User: What surface does this minibinder cover? The target is mitochondrial inner membrane protease subunit 1 from stony corals (Scleractinia).

Target: MTTRLVHKLLQGGCVTASACCVLNFIWEHVVELIVLSGPSMIPTFNLREDGDLVVTEHLSSYFRTIKKGDVVIVKSPEEPNNLICKRIAAMGGELIRTDTDGKDSFKIPKGHLWLLGDNFEYSKDSRDFGPVPYGLIRGRVCFKVWPVNEFGKVRNPFGDR

Starting binder: IKILRIFLRHLKILAVLKELFRKLRKEREKLLKKFEEIAKESGKLLSQIDPEEYEKLDEEFMKPVKEAMKEAIEKIAEIIEEDKELEKIEEALQ

Backbone model:
Amino acid sequence: MTTRLVHKLLQGGCVTASACCVLNFIWEHVVELIVLSGPSMIPTFNLREDGDLVVTEHLSSYFRTIKKGDVVIVKSPEEPNNLICKRIAAMGGELIRTDTDGKDSFKIPKGHLWLLGDNFEYSKDSRDFGPVPYGLIRGRVCFKVWPVNEFGKVRNPFGDR
Amino acid sequence: IKILRIFLRHLKILAVLKELFRKLRKEREKLLKKFEEIAKESGKLLSQIDPEEYEKLDEEFMKPVKEAMKEAIEKIAEIIEEDKELEKIEEALQ
Repeated sequence: MTTRLVHKLLQGGCVTASACCVLNFIWEHVVELIVLSGPSMIPTFNLREDGDLVVTEHLSSYFRTIKKGDVVIVKSPEEPNNLICKRIAAMGGELIRTDTDGKDSFKIPKGHLWLLGDNFEYSKDSRDFGPVPYGLIRGRVCFKVWPVNEFGKVRNPFGDR
Repeated sequence: IKILRIFLRHLKILAVLKELFRKLRKEREKLLKKFEEIAKESGKLLSQIDPEEYEKLDEEFMKPVKEAMKEAIEKIAEIIEEDKELEKIEEALQ
């Protein structure tokens, strides 16, 4: 076996091993696949059938880079063993109107988020349990991978990253 | 020889990143446990924790997170500098 062939096989082995190590790291620490259930995010998720499969990333949660309009996975304030999926409607320091006349407002506390479901009439969200501490955020939903015909990046209506 | 040096550099950097993320996960678990303790003691929902109390908890969480990030960046910079010095020595010997 020639020295060039051995060298090429060694190079290919190292590149493959490095790629596997990087992928294993990403899968273990950076991203998570989650199956979404319920009607609260229709039409964004679960439009035709329950059980959309999404990719969430944990970096935004650790580094506090989540923005208004992002879709997040959150530990439920009412049922702590459950996770919920909602969109961020407002951030800490913003005012939320509390009546239809627009005279009353509520200032969201620092470090808290106002969560709404995209399916407004069928969502139990911050209108029911109040603003949510940032620390309850598990991750940001960044990609829909199932159904395949809806595969793609989850859009932020206020601007993508 | 170059290939093995580069491969070992990647493994060292990945080891630093793995340790960073393990620390981040540990700190998040601590924060969540404190939330659960406060909610249990007060009989309140996790969303009803006093904002001033939460701000203190969040600072206790973010301080070690920022420190761990700084340490990881410094270790990676050291790994890169070591690799550059080895590359210079390898070129001088050839």

Reply: It covers a largely hydrophobic helical face, from target Q11 to V30, and continues over target Y62, F63 and R64 onto a proline-rich surface around K75 and P133. The binder's first helix follows that face, its loop lies near target P77, and its second helix runs past target K110 and R64. The structures and effects on binding all come from structure prediction, so they are plausible estimates rather than measurements.

User: With the starting design as the incumbent, what does L17I/E55D/F61Q do?

Reply: It gives a large predicted loss. In the incumbent, binder L17 rests on target F25, E55 pairs with target K110, and F61 lies against target R64. The variant cannot be placed reliably, so its contacts are unknown and no single substitution takes the blame.

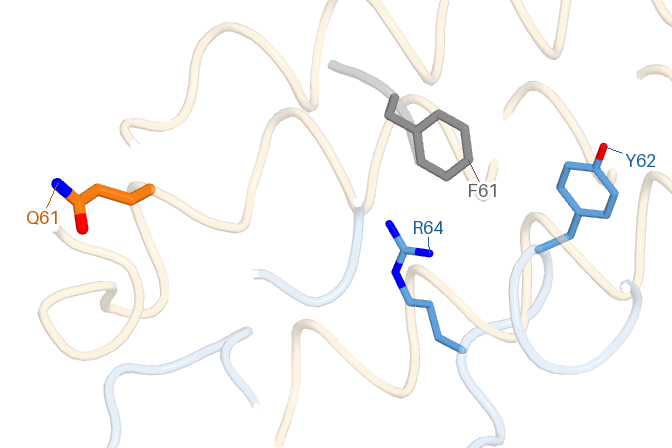
F61Q overlaid on the earlier pose near target Y62 and R64, with the old side chain gray, the new one orange and target residues blue. Dashes in these pictures mark polar contacts in a single prediction; only those that persist from model to model count as bonds in the text.

User: What about R25K?

Reply: Computed binding is about the same. Binder R25 hydrogen-bonds to target H29, whereas lysine only brushes target E28, H29 and Y62. That bond seems to contribute little.

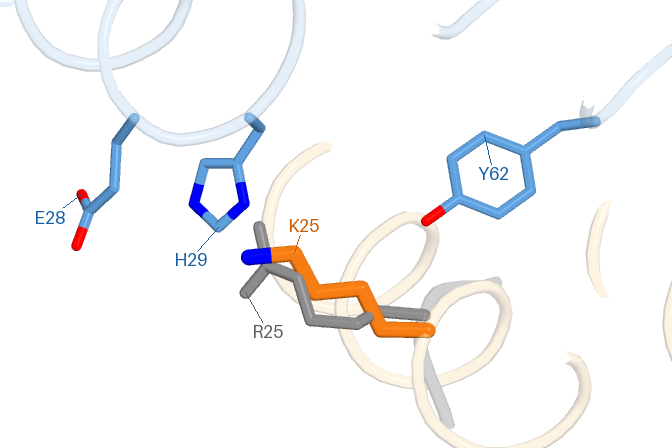
R25K beside target E28, H29 and Y62.

User: And I3Y/R25K?

Reply: Predicted binding holds level. Tyrosine keeps the isoleucine's contacts with target Q11 and C14 and adds a hydrogen bond to Q11, while the lysine grazes target Y62. A new hydrogen bond may gain little when it merely replaces bonds to water.

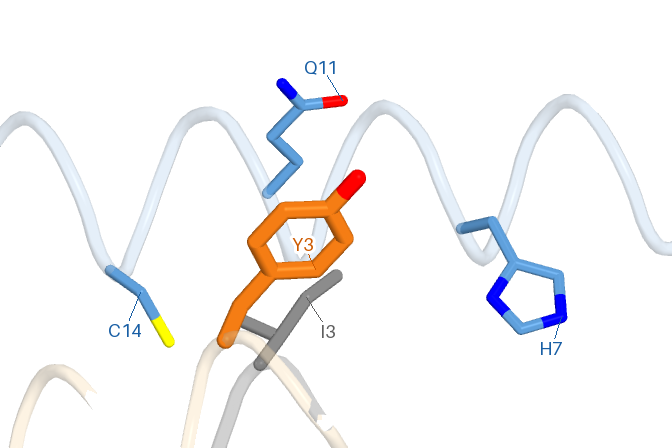
I3Y with target H7, Q11 and C14.

User: How does F21V/R28P/L45T fare?

Reply: It is expected to be a much weaker binder, with no dependable pose. Binder F21 originally nestles among target F25, H29, V30, L59 and Y62, R28 contacts target Y62 and the I137 backbone, and L45 touches target E78. Valine could underfill the hydrophobic patch and proline could disrupt the helix, but their effects are not separated.

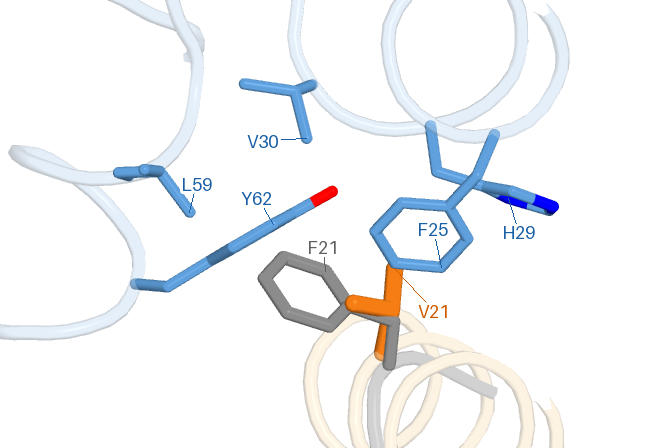
F21V among target F25, H29, V30, L59 and Y62.

User: What happens with E36L?

Reply: There is no clear predicted change. The salt bridge to target K75 gives way to leucine packing against target P80, and binder R28 switches hydrogen-bond partners. The bridge appears dispensable, or at least replaceable.

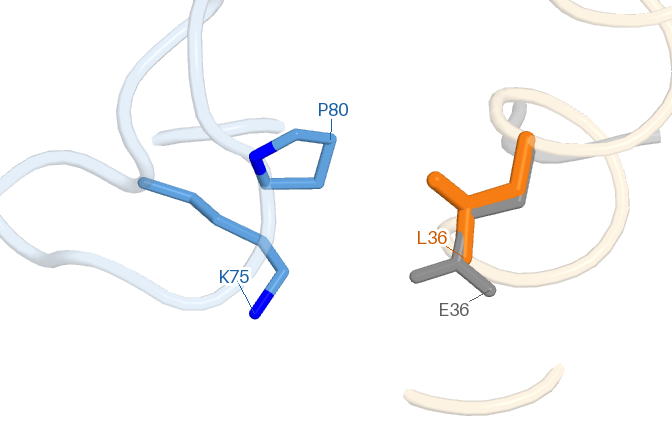
E36L near target K75 and P80.

User: And L14F/K18L/F61Q?

Reply: Computed binding goes down sharply, and no trustworthy placement emerges. In the incumbent, binder L14 fits against target C21, V22 and F25, K18 lies along target F25, and F61 meets target R64. Phenylalanine might crowd the closely paired helices. F61Q has now appeared in two large predicted losses, though never alone.

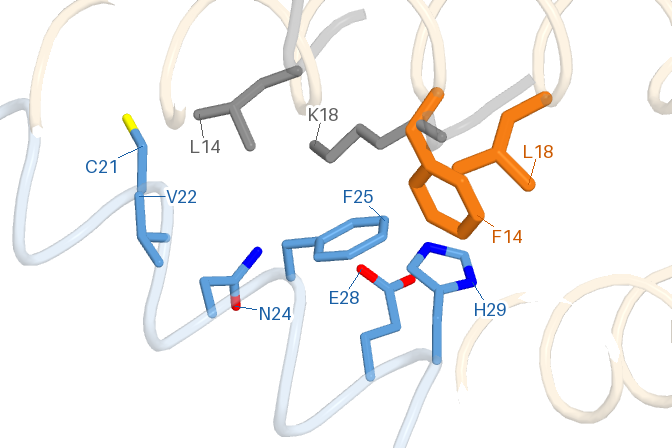
L14F/K18L overlaid on the earlier pose, with target C21, V22, N24, F25, E28 and H29.

User: What does F7L/L14V/R28V do?

Reply: This design is predicted to bind more weakly. Binder position 7 keeps target C14 but loses A17 and S18, and position 14 keeps target C21 but loses V22 and F25. Valine at 28 still touches target Y62, without the bond to the I137 backbone. Together, the smaller side chains probably cover too little surface.

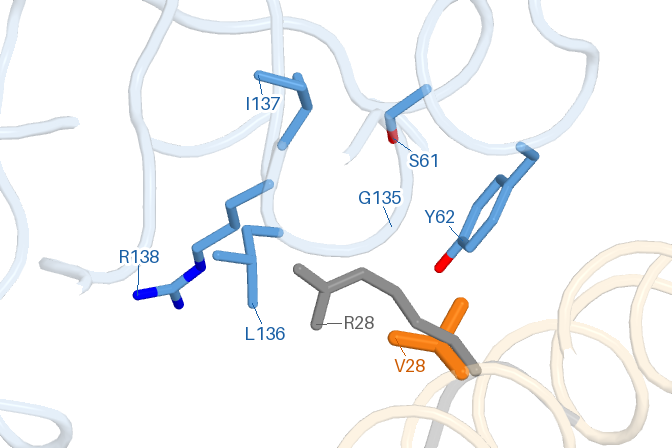
R28V with target S61, Y62 and G135 through R138.

User: How about D58E?

Reply: It brings a predicted gain and becomes the incumbent. Both acids form a salt bridge with target R64, but glutamate's extra methylene may allow better geometry. Binder R28 also trades its bond to the target I137 backbone for bonds to target S61, Y62 and the R138 backbone, while binder Y54 loses one to the target Y134 backbone. The benefit may therefore be partly indirect.

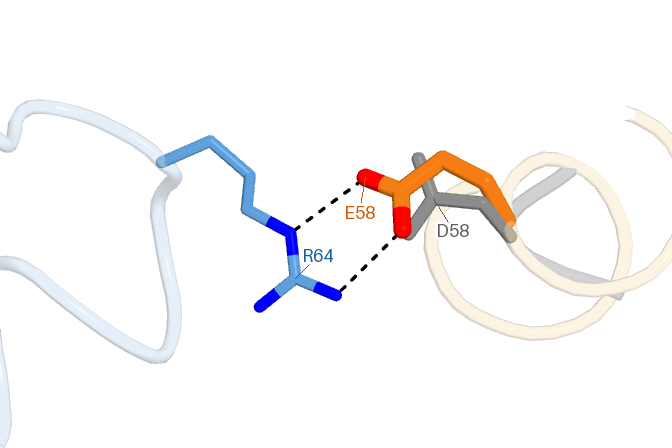
D58E beside target R64.

User: With E58 carried forward, what does L24M/S47W do?

Reply: Computed binding stays about where it was. Methionine keeps the leucine's contacts with target Y62 and F63. Tryptophan reaches further than serine, adding target V74, I84, L115 and L136, and bonds to the backbone of target K75 instead of F129. Losses elsewhere, including binder E36's salt bridge, may offset the extra packing.

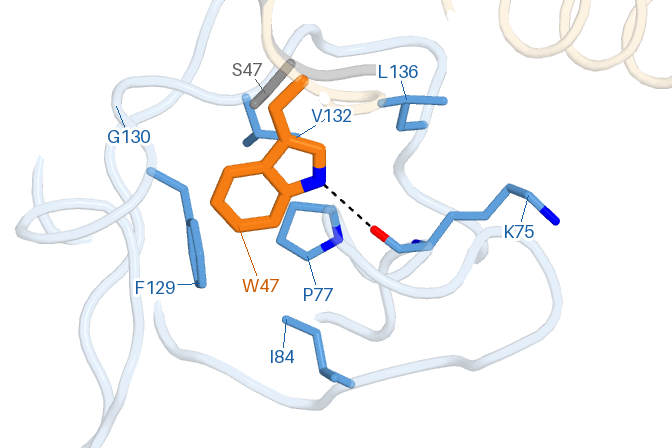
S47W among target K75, P77, I84, F129, V132 and L136.

User: And I1S/I3P?

Reply: This design is predicted to bind more tightly and takes over as the incumbent. Binder I1 has no steady contact, while serine just reaches target L10. Proline keeps target Q11 and C14 and adds L10, and binder H10 gains packing against target S18. Serine and proline both suit the start of a helix, which may help, though neither is tested alone.

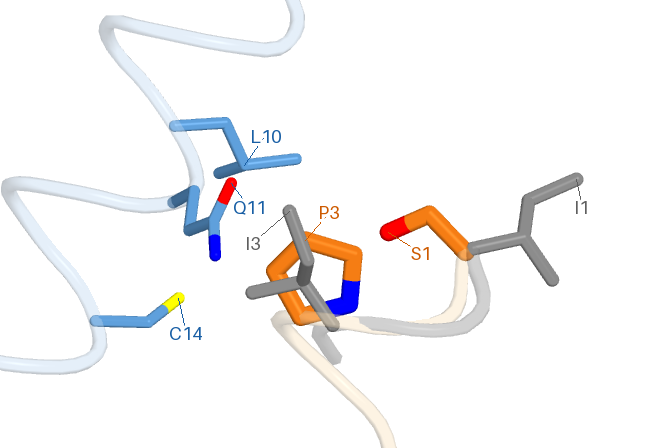
I1S/I3P near target L10, Q11 and C14.

User: On that background, what about L4F/S47M/V65Y?

Reply: The predicted loss is large. Binder position 4 only skims target C14 either way. Methionine touches target P77 and F129 but lacks serine's bond to the F129 backbone, and position 65 shifts from target F63 to Y62. Binder L45 also loses target P77 and E78, suggesting a loosened loop.

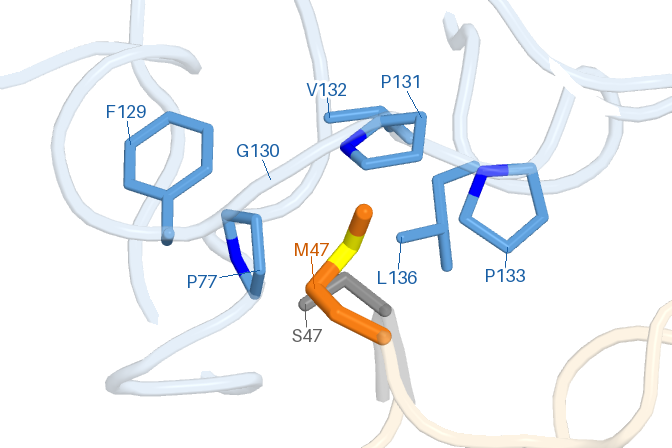
S47M with target P77, F129 through P133, and L136.

User: How does L14Y/L24S/L46M compare?

Reply: It is predicted to bind far more weakly, and its position on the target is uncertain. The substitutions replace three packing leucines: binder L14 against target C21, V22 and F25, L24 against target Y62 and F63, and L46 against target K75, P80 and L136. Tyrosine may be too bulky and serine too small and polar, but no new contacts are available to confirm that.

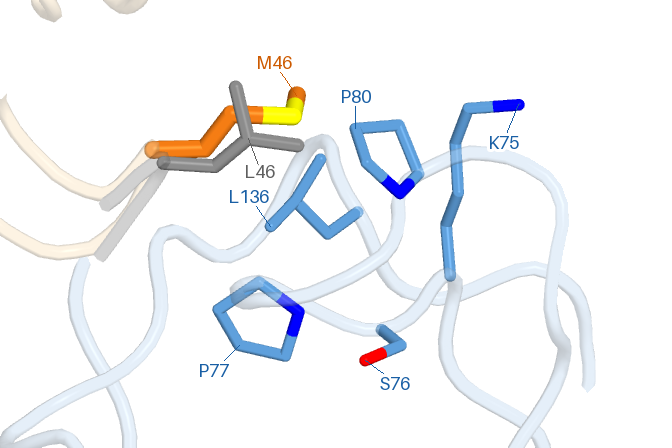
L46M with target K75, S76, P77, P80 and L136.

User: What does E36D do?

Reply: Expected binding is essentially unchanged. The shorter acid still pairs with target K75, and binder L46 picks up target P77. Like E36L, this points to a tolerant position.

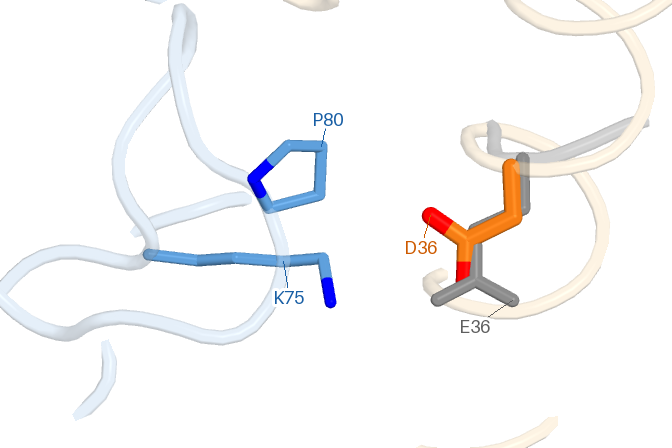
E36D near target K75 and P80.

User: And F21M/V65I?

Reply: The prediction is a tie with the incumbent. Methionine loses target V30 but retains F25, H29, L59 and Y62, and isoleucine meets target F63 as valine does. A long, flexible hydrophobic side chain can apparently stand in for the ring.

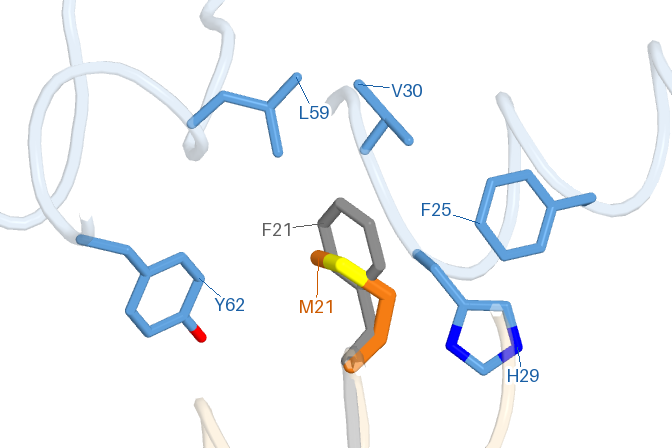
F21M among target F25, H29, V30, L59 and Y62.

User: What about E55Q?

Reply: Computed binding hardly moves. Glutamine gives up the salt bridge with target K110 but lies against that residue and hydrogen-bonds to its backbone, which may compensate.

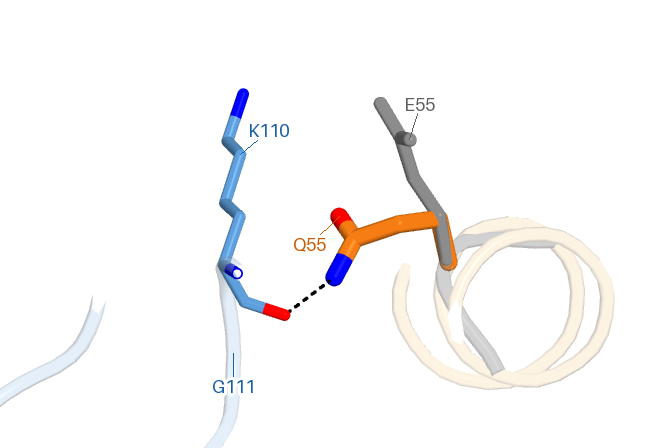
E55Q beside target K110 and G111.

User: How does L32Q/S47I fare?

Reply: It is expected to be a weaker binder. Glutamine engages target K75, L136 and the G135 backbone, which leucine scarcely reaches. Isoleucine, however, rests on target F129 and G130, giving up serine's contact with target P77 and its backbone bond. Binder L45 and L46 lose contacts too, so the loop may again be poorly seated.

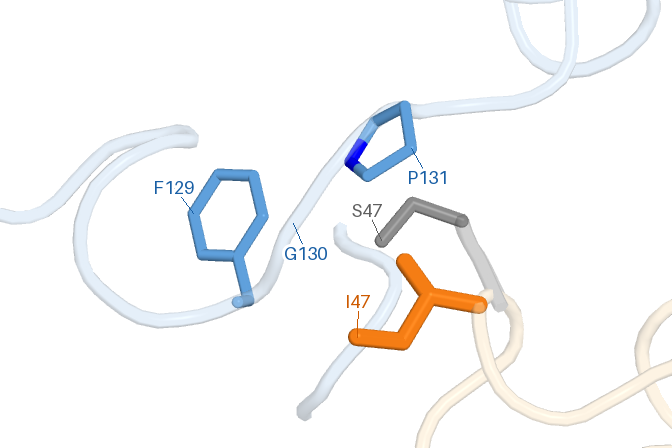
S47I, with the old binder overlaid on the new pose, near target F129, G130 and P131.

User: What happens with L31R?

Reply: Computed binding goes down steeply. The leucine only grazes target R64 and G135. Arginine presses against G135 and brings its positive charge close to target R64, making repulsion the likely cause. Binder H10, F21 and F35 also lose some packing. Even a position with little contact can matter through its charge.

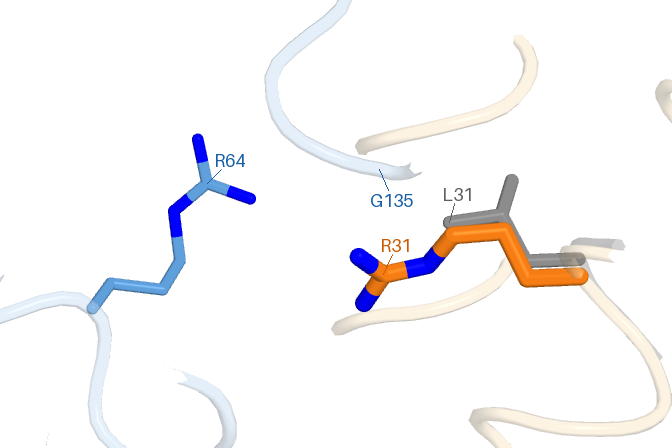
L31R with target R64 and G135.

User: And L17V/F35I/M62E?

Reply: This is a predicted gain, and the design becomes the incumbent. Valine keeps target F25, isoleucine keeps target G135 and L136 but loses P133, and glutamate makes no steady contact where methionine touched target R64. Binder R28 gains bonds to target H58 and S61 and loses the one to Y62. The contacts do not clearly explain the gain. Negative charge in the neighborhood of target R64 might help, but no substitution is isolated.

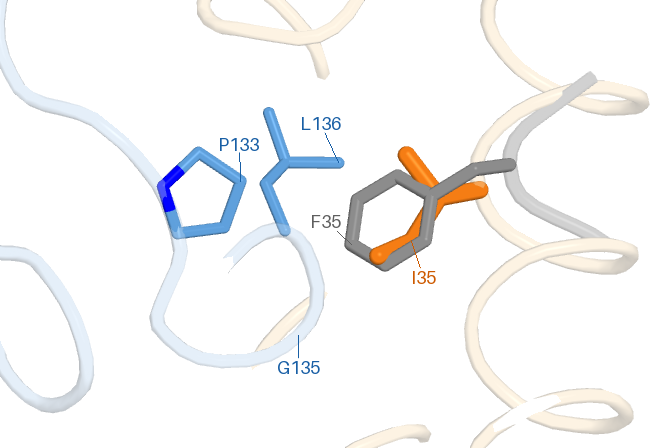
F35I beside target P133, G135 and L136.

User: Which design is best overall?

Reply: The one carrying I1S/I3P/L17V/F35I/D58E/M62E. It is expected to be a much stronger binder than the start, and its interface is modelled with confidence.

Final binder: SKPLRIFLRHLKILAVVKELFRKLRKEREKLLKKIEEIAKESGKLLSQIDPEEYEKLEEEFEKPVKEAMKEAIEKIAEIIEEDKELEKIEEALQ

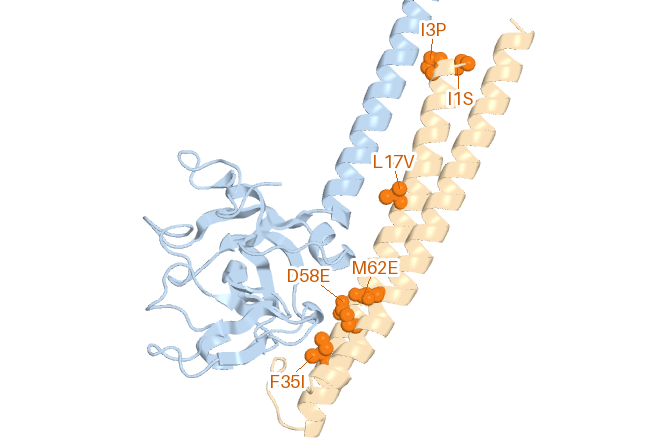
The final complex, with the target pale blue, the binder pale orange and side chains that differ from the start as orange spheres.

User: What does this target want from a binder?

Reply: The predictions favor a fitted hydrophobic stripe on the binder's first helix: F7, L14, V17 and F21 along the target helix, L24 on target Y62 and F63, and I35 on target G135 and L136. Methionine appears acceptable at 21 and 24, whereas every design replacing L14 is a predicted loss, always alongside other substitutions. Serine and proline together suit the helix's start, and binder R28 supplies hydrogen bonds around target S61 and R138.

In the binder's loop, they favor L45 and L46 seated near target P77, and a side chain at 47 that can hydrogen-bond to the target backbone, as serine and tryptophan do. On the second helix, binder Y54 lies against target H112 and P133, F61 against target Y62 and R64, and V65 and M69 against target F63.

The clearest single-substitution evidence concerns target R64, where the predictions favor glutamate over aspartate at binder 58 and strongly disfavor arginine at 31. Binder positions 25, 36 and 55 look more forgiving. The predictions argue against positive charge near target R64 and, less directly, against proline in mid-helix or shrinking several interface side chains along the first helix until they lose much of their contact.